# Mutating a minibinder against an L-asparaginase N-terminal domain-containing protein

The target was an L-asparaginase N-terminal domain-containing protein from Oceanospirillaceae.

Target sequence: MTNPINFHLITTGGTIDSYYDPDQCGPICFNESILPKYLEQHCGVAKDEYLFSQVCMKDSREMTDADREDMLTAIVNSPVSAIVLTHGSFTLFDLARYLNKSRALFMDKTVILTGSLRPIDGFTYSDGLFNLGAASLAAQYASAGVHVCIDGKLFRPEDRELWH

Starting binder: MIEGMSPEMREKFYEFLEKMKERLVEARANGEKVDPRLRELVSDFSEALFDEGLSSDEELEEFIERFDRIEEENR

Backbone model:
């Protein structure tokens, strides 16, 4: 009855996990990630094919080093080597560099960071599911280490200037 | 790198990794601040492993001794 676990989804918020609030003219993170629902109902990913953890639900500009340590702990403790971590895009590369400083602690893992410019919820043309799908596959096939997966490309933690 | 280590040094290497993981994870699980010296040690060790290349058994032993000093001072 058990399928192999293909990846571990770790969510931290960001636009990908937000709804649009017209009164505030911007995205507001949900209190609980909606990404399991979208994977299971719209993407053909069975609930028993992945692990899910929610570390926090924050805008990337609100992240603290304590939050980043909690993300690192979730990565280190994961029983799965293929990790997808969703995060707000503004400081996504800052997280990548932070995690990379502790790479010795997760040498066997492929950690793919991703996010989106538009919320999935309520947006016909969101980049969110595209990025999530690419990240999920990249986690299973890319080399061990920390990668940022955005717009169908993989970037190293030091490659921020290559992404616009 | 790991493949070039003697069996004894390889055992020390993995034991060291597990001890570092354990301390960092326990601090966060208990809501404690991670000791800044441990954070710096993990960063320096990660750089040595992946950016510079760990060049000798002596270099590994220096990292282990540094960890042991931090643990002793935290007793």
């Amino acid at each position: 009855m058990t399928n192999p676990i293909n990846f571990h989804l770790i969510t931290t918020g960001g636009t990908i996990d937000s709804y649009y609030d017209p009164d505030q003219c911007g995205p507001i993170c949900f209190n609980e990630s909606i990404l399991p629902k979208y994977l299971e109902q719209h993407c053909g990913v069975a609930k028993d094919e992945y692990l899910f953890s929610q570390v926090c639900m924050k805008d990337s500009r609100e992240m603290t080093d304590a939050d980043r340590e909690d993300m690192l702990t979730a990565i280190v403790n994961s029983p799965v080597s293929a990790i997808v971590l969703t995060h707000g895009s503004f400081t996504l590369f800052d997280l990548a560099r932070y995690l990379n400083k502790s790479r010795a602690l997760f040498m066997d893992k492929t950690v793919i960071l991703t996010g989106s410019l538009r919320p999935i919820d309520g947006f016909t043309y969101s980049d969110g599911l595209f990025n999530l799908g690419a990240a999920s596959l990249a986690a299973q096939y890319a080399s061990a280490g920390v990668h940022v997966c955005i717009d169908g490309k993989l970037f190293r933690p030091e490659d921020r200037e290559l992404w616009h | 790198m790991i493949e070039g280590m003697s069996p004894e040094m390889r055992e020390k290497f993995y034991e060291f990794l597990e001890k570092m993981k354990e301390r960092l994870v326990e601090a966060r699980a208990n809501g404690e601040k991670v000791d800044p010296r441990l954070r710096e040690l993990v960063s320096d060790f990660s750089e040595a492993l992946f950016d510079e290349g760990l060049s000798s058994d002596e270099e590994l032993e220096e990292f282990i001794e540094r960890f042991d000093r931090i643990e002793e001072e935290n007793r």

All structures and binding outcomes here were computed rather than measured.

## S46T

Ser46, in the binder's second helix, hydrogen-bonded to the backbone of target Lys101, Arg103 and Ala104. S46T brought a predicted gain and became the current lead. Threonine kept the bonds to Lys101 and Ala104 and packed against Lys101 and Arg103. Its extra methyl group probably added contact while the hydroxyl continued to engage the backbone.

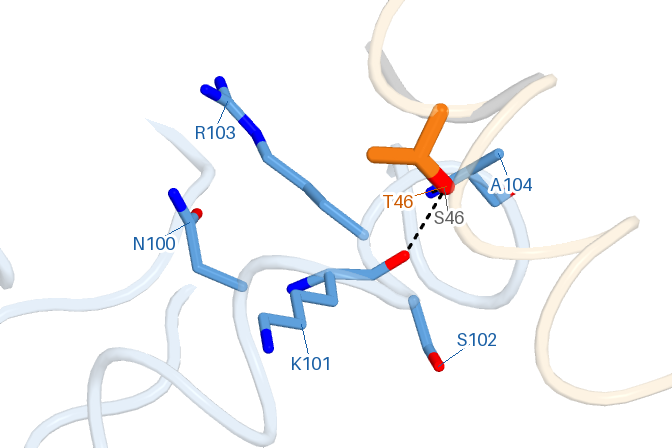
S46T beside target residues Asn100 to Ala104, with the old side chain gray, the new one orange and target residues blue. Throughout, dashed lines are the polar contacts of just the one model drawn; the text follows the consensus of the predictions, so the two can differ.

## S43W

Binder Ser43, also in the second helix, only grazed target Lys101. Replacing it with tryptophan caused a large predicted loss. The complex could not be modelled confidently, perhaps because the bulky indole had no room there.

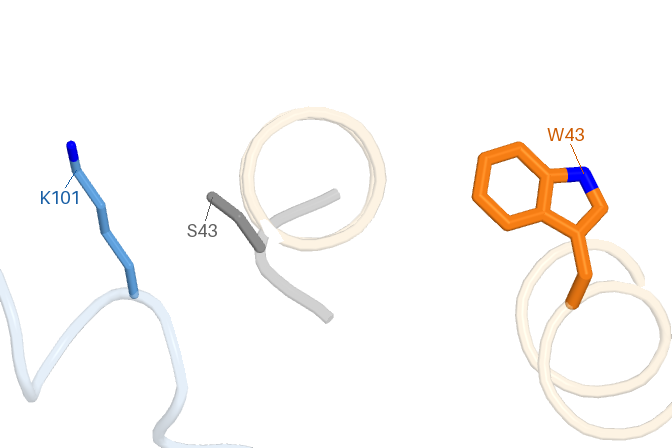
S43W laid onto the earlier design's pose, with target Lys101.

## M20I + V25L

In the binder's first helix, Met20 rested on target Leu105, and Val25 on Thr73 and Asn77. The variant scored far below the current lead. No reliable pose emerged. Both mutations preserved hydrophobicity, so shape may have mattered, but their effects could not be separated.

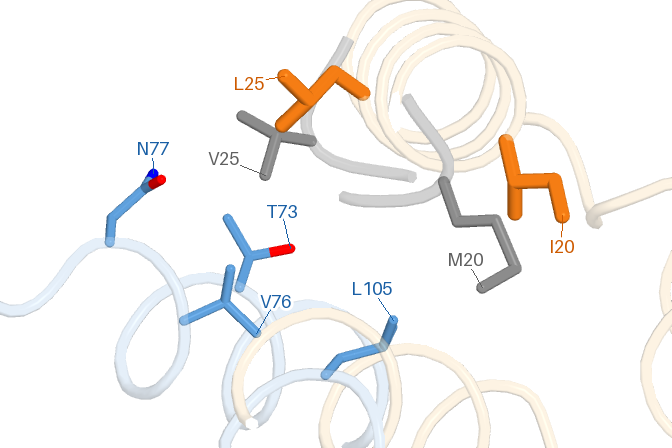
M20I + V25L laid onto the earlier design's pose, with target Thr73, Val76, Asn77 and Leu105.

## S43A

This mutation removed the hydroxyl from binder Ser43, which lightly touched target Lys101. The score was essentially unchanged, and the current lead stayed. Alanine made the same faint contact, suggesting that the hydroxyl contributed little.

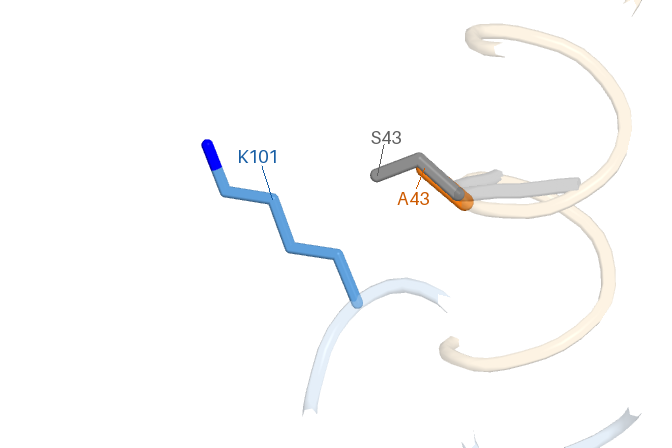
S43A beside target Lys101.

## V42F

Val42, in the binder's second helix, packed against target Ser102 and Leu105. A large predicted loss followed its replacement with phenylalanine. The variant had no dependable pose; the ring was plausibly too big for the space valine filled.

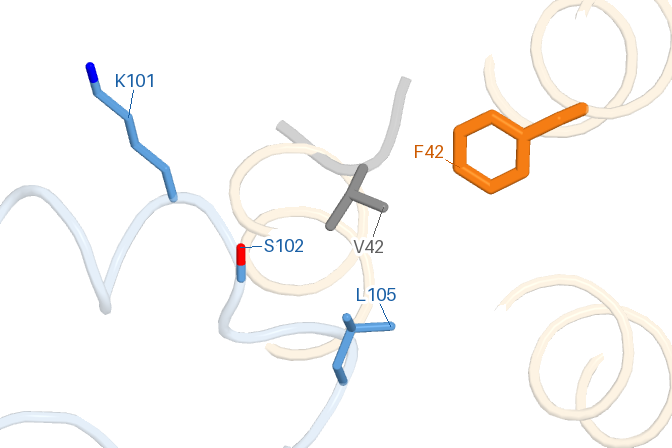
V42F laid onto the earlier design's pose, with target Lys101, Ser102 and Leu105.

## F45Y

Phe45 lay against target Ala104 from the binder's second helix. With tyrosine there, the variant scored far below the current lead. Tyr45 still touched Ala104, but binder Leu17 shifted from target Ala104 to Leu105, and binder Val34 lost target Glu69. The added hydroxyl may have been poorly accommodated in nonpolar surroundings, disturbing the packing.

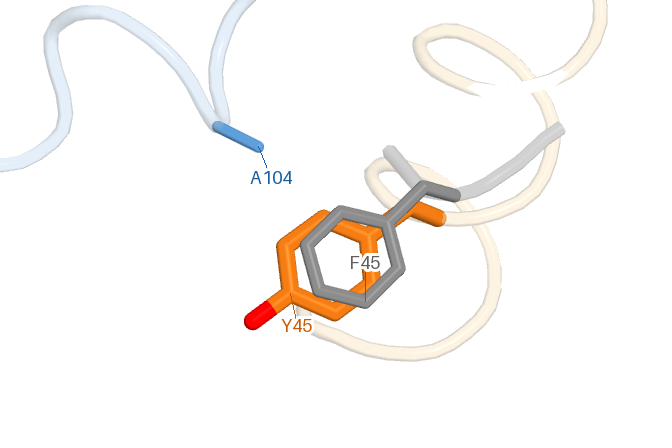
F45Y beside target Ala104.

## V34A + T46S

Val34, in the loop between the binder's helices, packed on target Glu69. Binder Thr46 bonded to the backbone of target Lys101 and Ala104 and packed on Lys101 and Arg103. Shrinking both gave a large predicted loss, with no trustworthy pose. T46S undid the earlier gain, but the starting design had formed an interface with serine there, so trimming Val34 probably did additional harm.

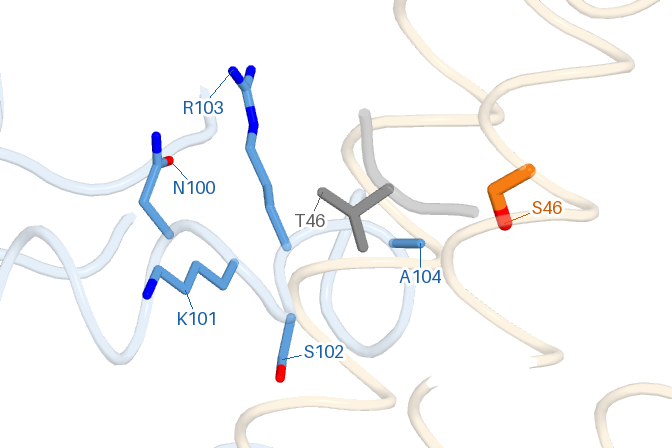
T46S laid onto the earlier design's pose, with target residues Asn100 to Ala104.

## K21F

Lys21, in the binder's first helix, lay across target Val76 and Leu105. Phenylalanine put the score far below that of the current lead, and the binder could not be placed with confidence. Although both target residues are hydrophobic, a flexible chain with a water-facing charge may fit them better than a rigid ring.

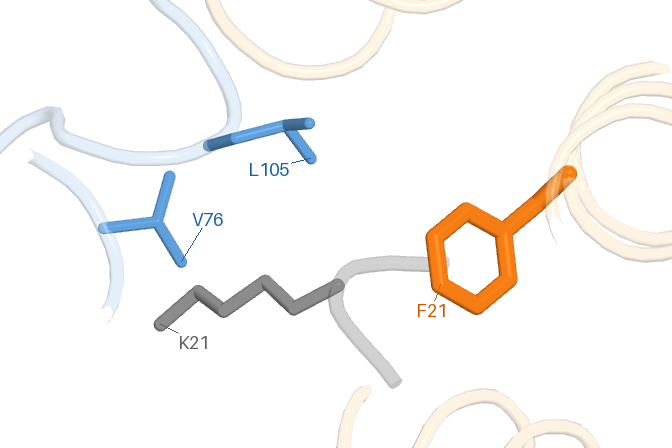
K21F laid onto the earlier design's pose, with target Val76 and Leu105.

## V25F + V42L

Binder Val25 touched target Thr73 and Asn77, while binder Val42 touched target Ser102 and Leu105. Enlarging both produced a predicted loss. Phe25 kept Thr73 and exchanged Asn77 for Val76, and Leu42 retained valine's partners. Crowding was possible, but this pair alone could not show which mutation was responsible.

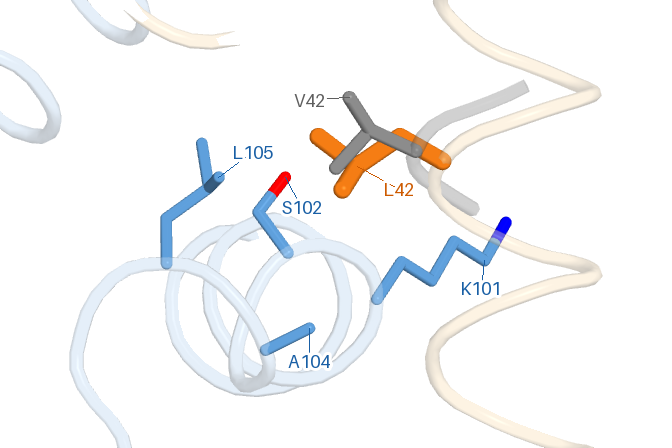
V42L in the double variant, with target Lys101, Ser102, Ala104 and Leu105.

## T46V

Binder Thr46 combined packing on target Lys101 and Arg103 with hydrogen bonds to the Lys101 and Ala104 backbone. Valine in its place led to a large predicted loss and left the pose uncertain. Valine has nearly threonine's shape but no hydroxyl, so the backbone bonds were probably central to this position's role.

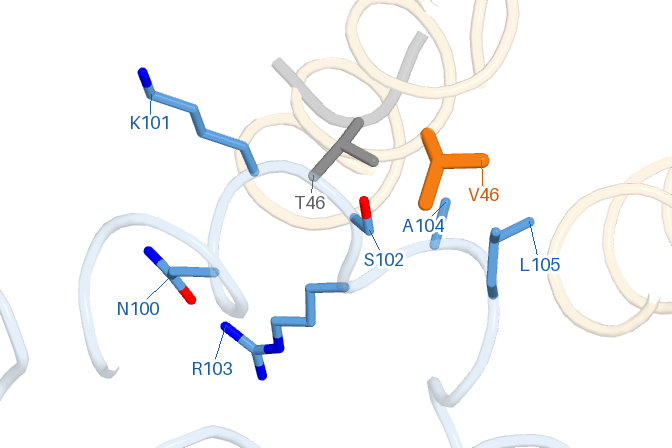
T46V laid onto the earlier design's pose, with target residues Asn100 to Leu105.

## R28Y + T46N

Arg28, in the binder's first helix, packed on target Glu69 and formed a salt bridge with Asp70. Binder Thr46 held the backbone of target Lys101 and Ala104. This variant scored far below the current lead.

Tyr28 packed on target Asp70 and Thr73 but could form no salt bridge. Asn46 bonded to the backbone of target Asn100, Arg103 and Ala104 and packed along Lys101 to Arg103. Binder Arg39 gained packing on target Glu69, while binder Val25 lost Thr73 and Val34 lost Glu69. The missing charge, the rearranged hydrogen bonds or both could have been responsible.

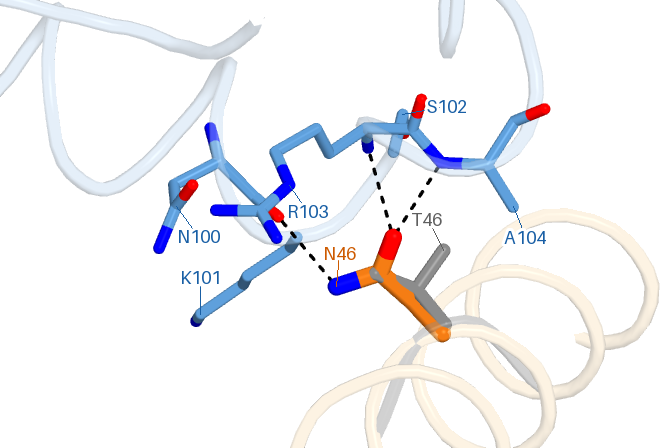
T46N in the double variant, with target residues Asn100 to Ala104.

## V42L

Binder Val42, seated against target Ser102 and Leu105, was now changed to leucine alone. The predicted loss was large. Leu42 kept both partners, but binder Val25 lost target Asn77 and binder Val34 lost target Glu69. As with phenylalanine, the extra bulk may have pushed the binder out of position. The contacts did not explain why the loss was milder alongside V25F.

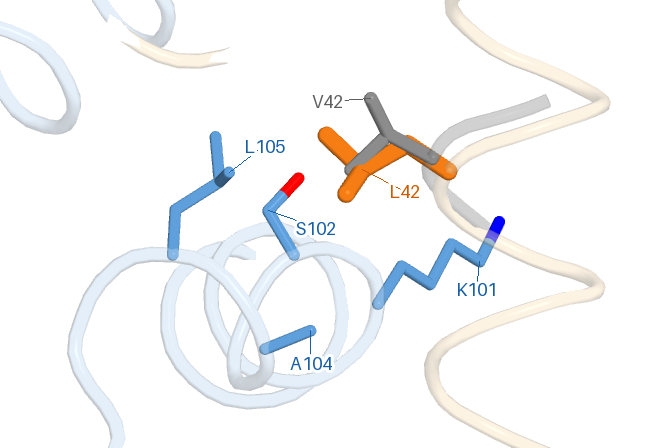
V42L beside target Lys101, Ser102, Ala104 and Leu105.

## R39M + S43A

Arg39, in the binder's second helix, made a salt bridge with target Glu69 and a hydrogen bond to Ser102. Binder Ser43 brushed target Lys101. The pair scored above the current lead and replaced it, with S46T retained.

Met39 only skimmed target Leu72, Tyr98 and Ser102, and Ala43 still brushed Lys101. Binder Arg28 took up a salt bridge with target Glu69 and packed on Thr73, and binder Leu24 reached target Val76. Meanwhile, binder Val25 lost Thr73 and Phe50 lost Ala104. Because S43A alone had been neutral, R39M probably drove the gain, perhaps by freeing Glu69 for Arg28.

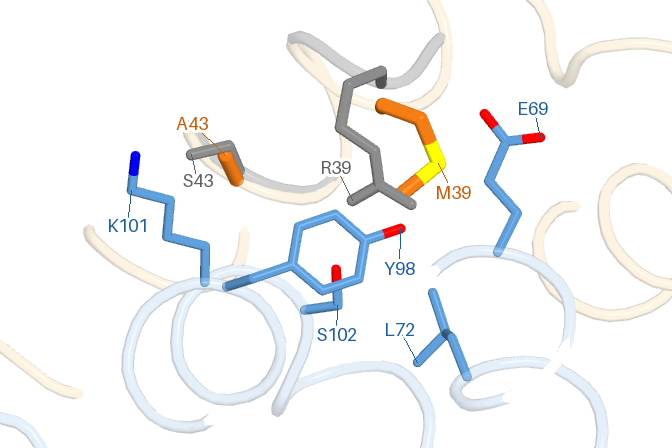
R39M + S43A with target Glu69, Leu72, Tyr98, Lys101 and Ser102.

## K21R + E32Q

Binder Lys21 packed on target Val76 and Leu105, and Glu32, in the binder's loop, scarcely reached target Glu69. The variant scored about level with the current lead and was not carried forward. Arg21 kept the packing and added a hydrogen bond to the Leu105 backbone, while Gln32 stayed peripheral. Arginine seemed tolerated, plausibly because it is long, flexible and charged like lysine.

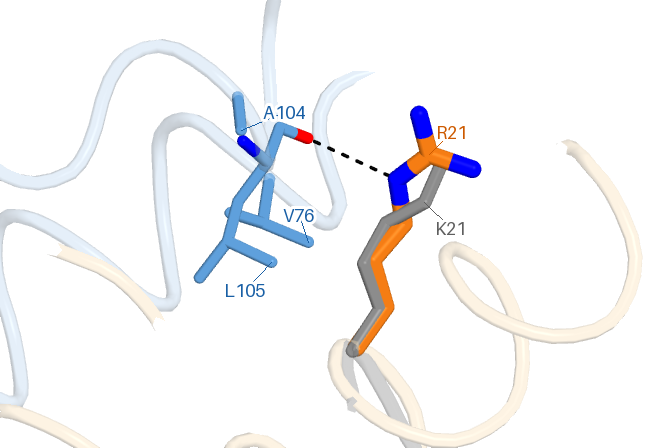
K21R beside target Val76, Ala104 and Leu105.

## L17F + A43Y

Leu17, in the binder's first helix, touched target Ala104, and binder Ala43 sat at the edge of target Lys101. Making both aromatic brought a large predicted loss, with no credible pose. Tyr43 may have crowded the interface as tryptophan seemed to, though Phe17 could also have contributed.

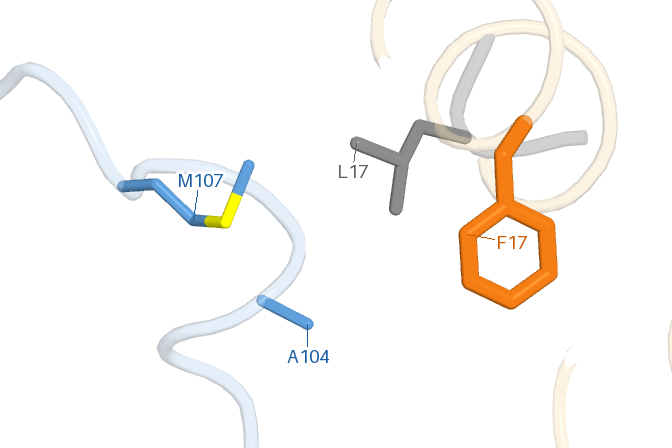
L17F laid onto the earlier design's pose, with target Ala104 and Met107.

## R23F

Arg23, in the binder's first helix, had no consistent contact with the target. Phenylalanine gave neither a clear predicted gain nor a loss, and the current lead was kept. Phe23 also stayed clear of the target, which probably explains its small effect. Binder Ile2, Leu17 and Leu24 lost their contacts with target Met107, Ala104 and Val76, respectively, without evident cost.

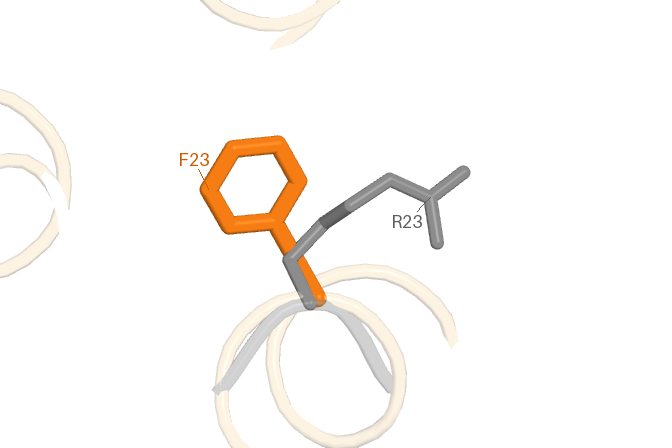
R23F, with no target residue close enough to be drawn.

## The final design

The best design carried R39M + S43A + S46T. It scored far above the starting binder, and its interface was predicted with confidence.

Final binder: MIEGMSPEMREKFYEFLEKMKERLVEARANGEKVDPRLMELVADFTEALFDEGLSSDEELEEFIERFDRIEEENR

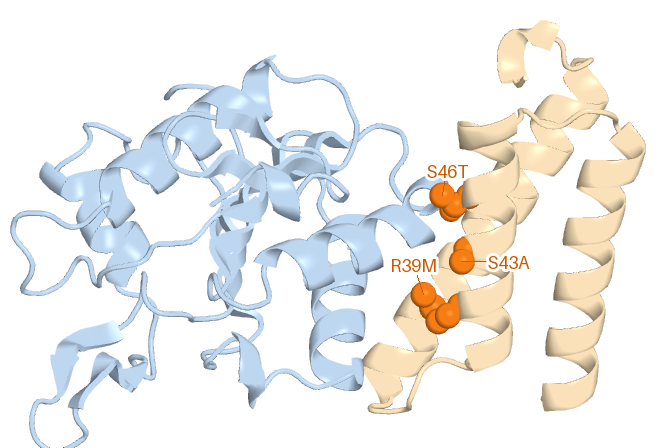
The final complex, with the target pale blue, the binder pale orange and side chains that differ from the start as orange spheres.

## What this target wants

The predictions favor a small hydrogen-bonding side chain at binder position 46, facing the backbone of target Lys101 and Ala104. Threonine, which also packed there, did best.

Around it, they favor closely fitted nonpolar residues: binder Val42 against target Ser102 and Leu105, Phe45 and Leu17 against Ala104, Met20 against Leu105, and Phe13 and Phe50 against Met107. Along the target helix from Glu69 to Asn77, binder Leu24, Val25 and Val34 supplied packing, and Arg28 paired with Glu69 and Asp70. Binder position 21 suited a long, flexible, positive side chain, position 43 a small one, and position 39 apparently methionine over arginine.

The predictions disfavor extra bulk at binder positions 42 and 43, a ring at 21, an added hydroxyl at 45, removing the hydroxyl at 46 and probably trimming Val34.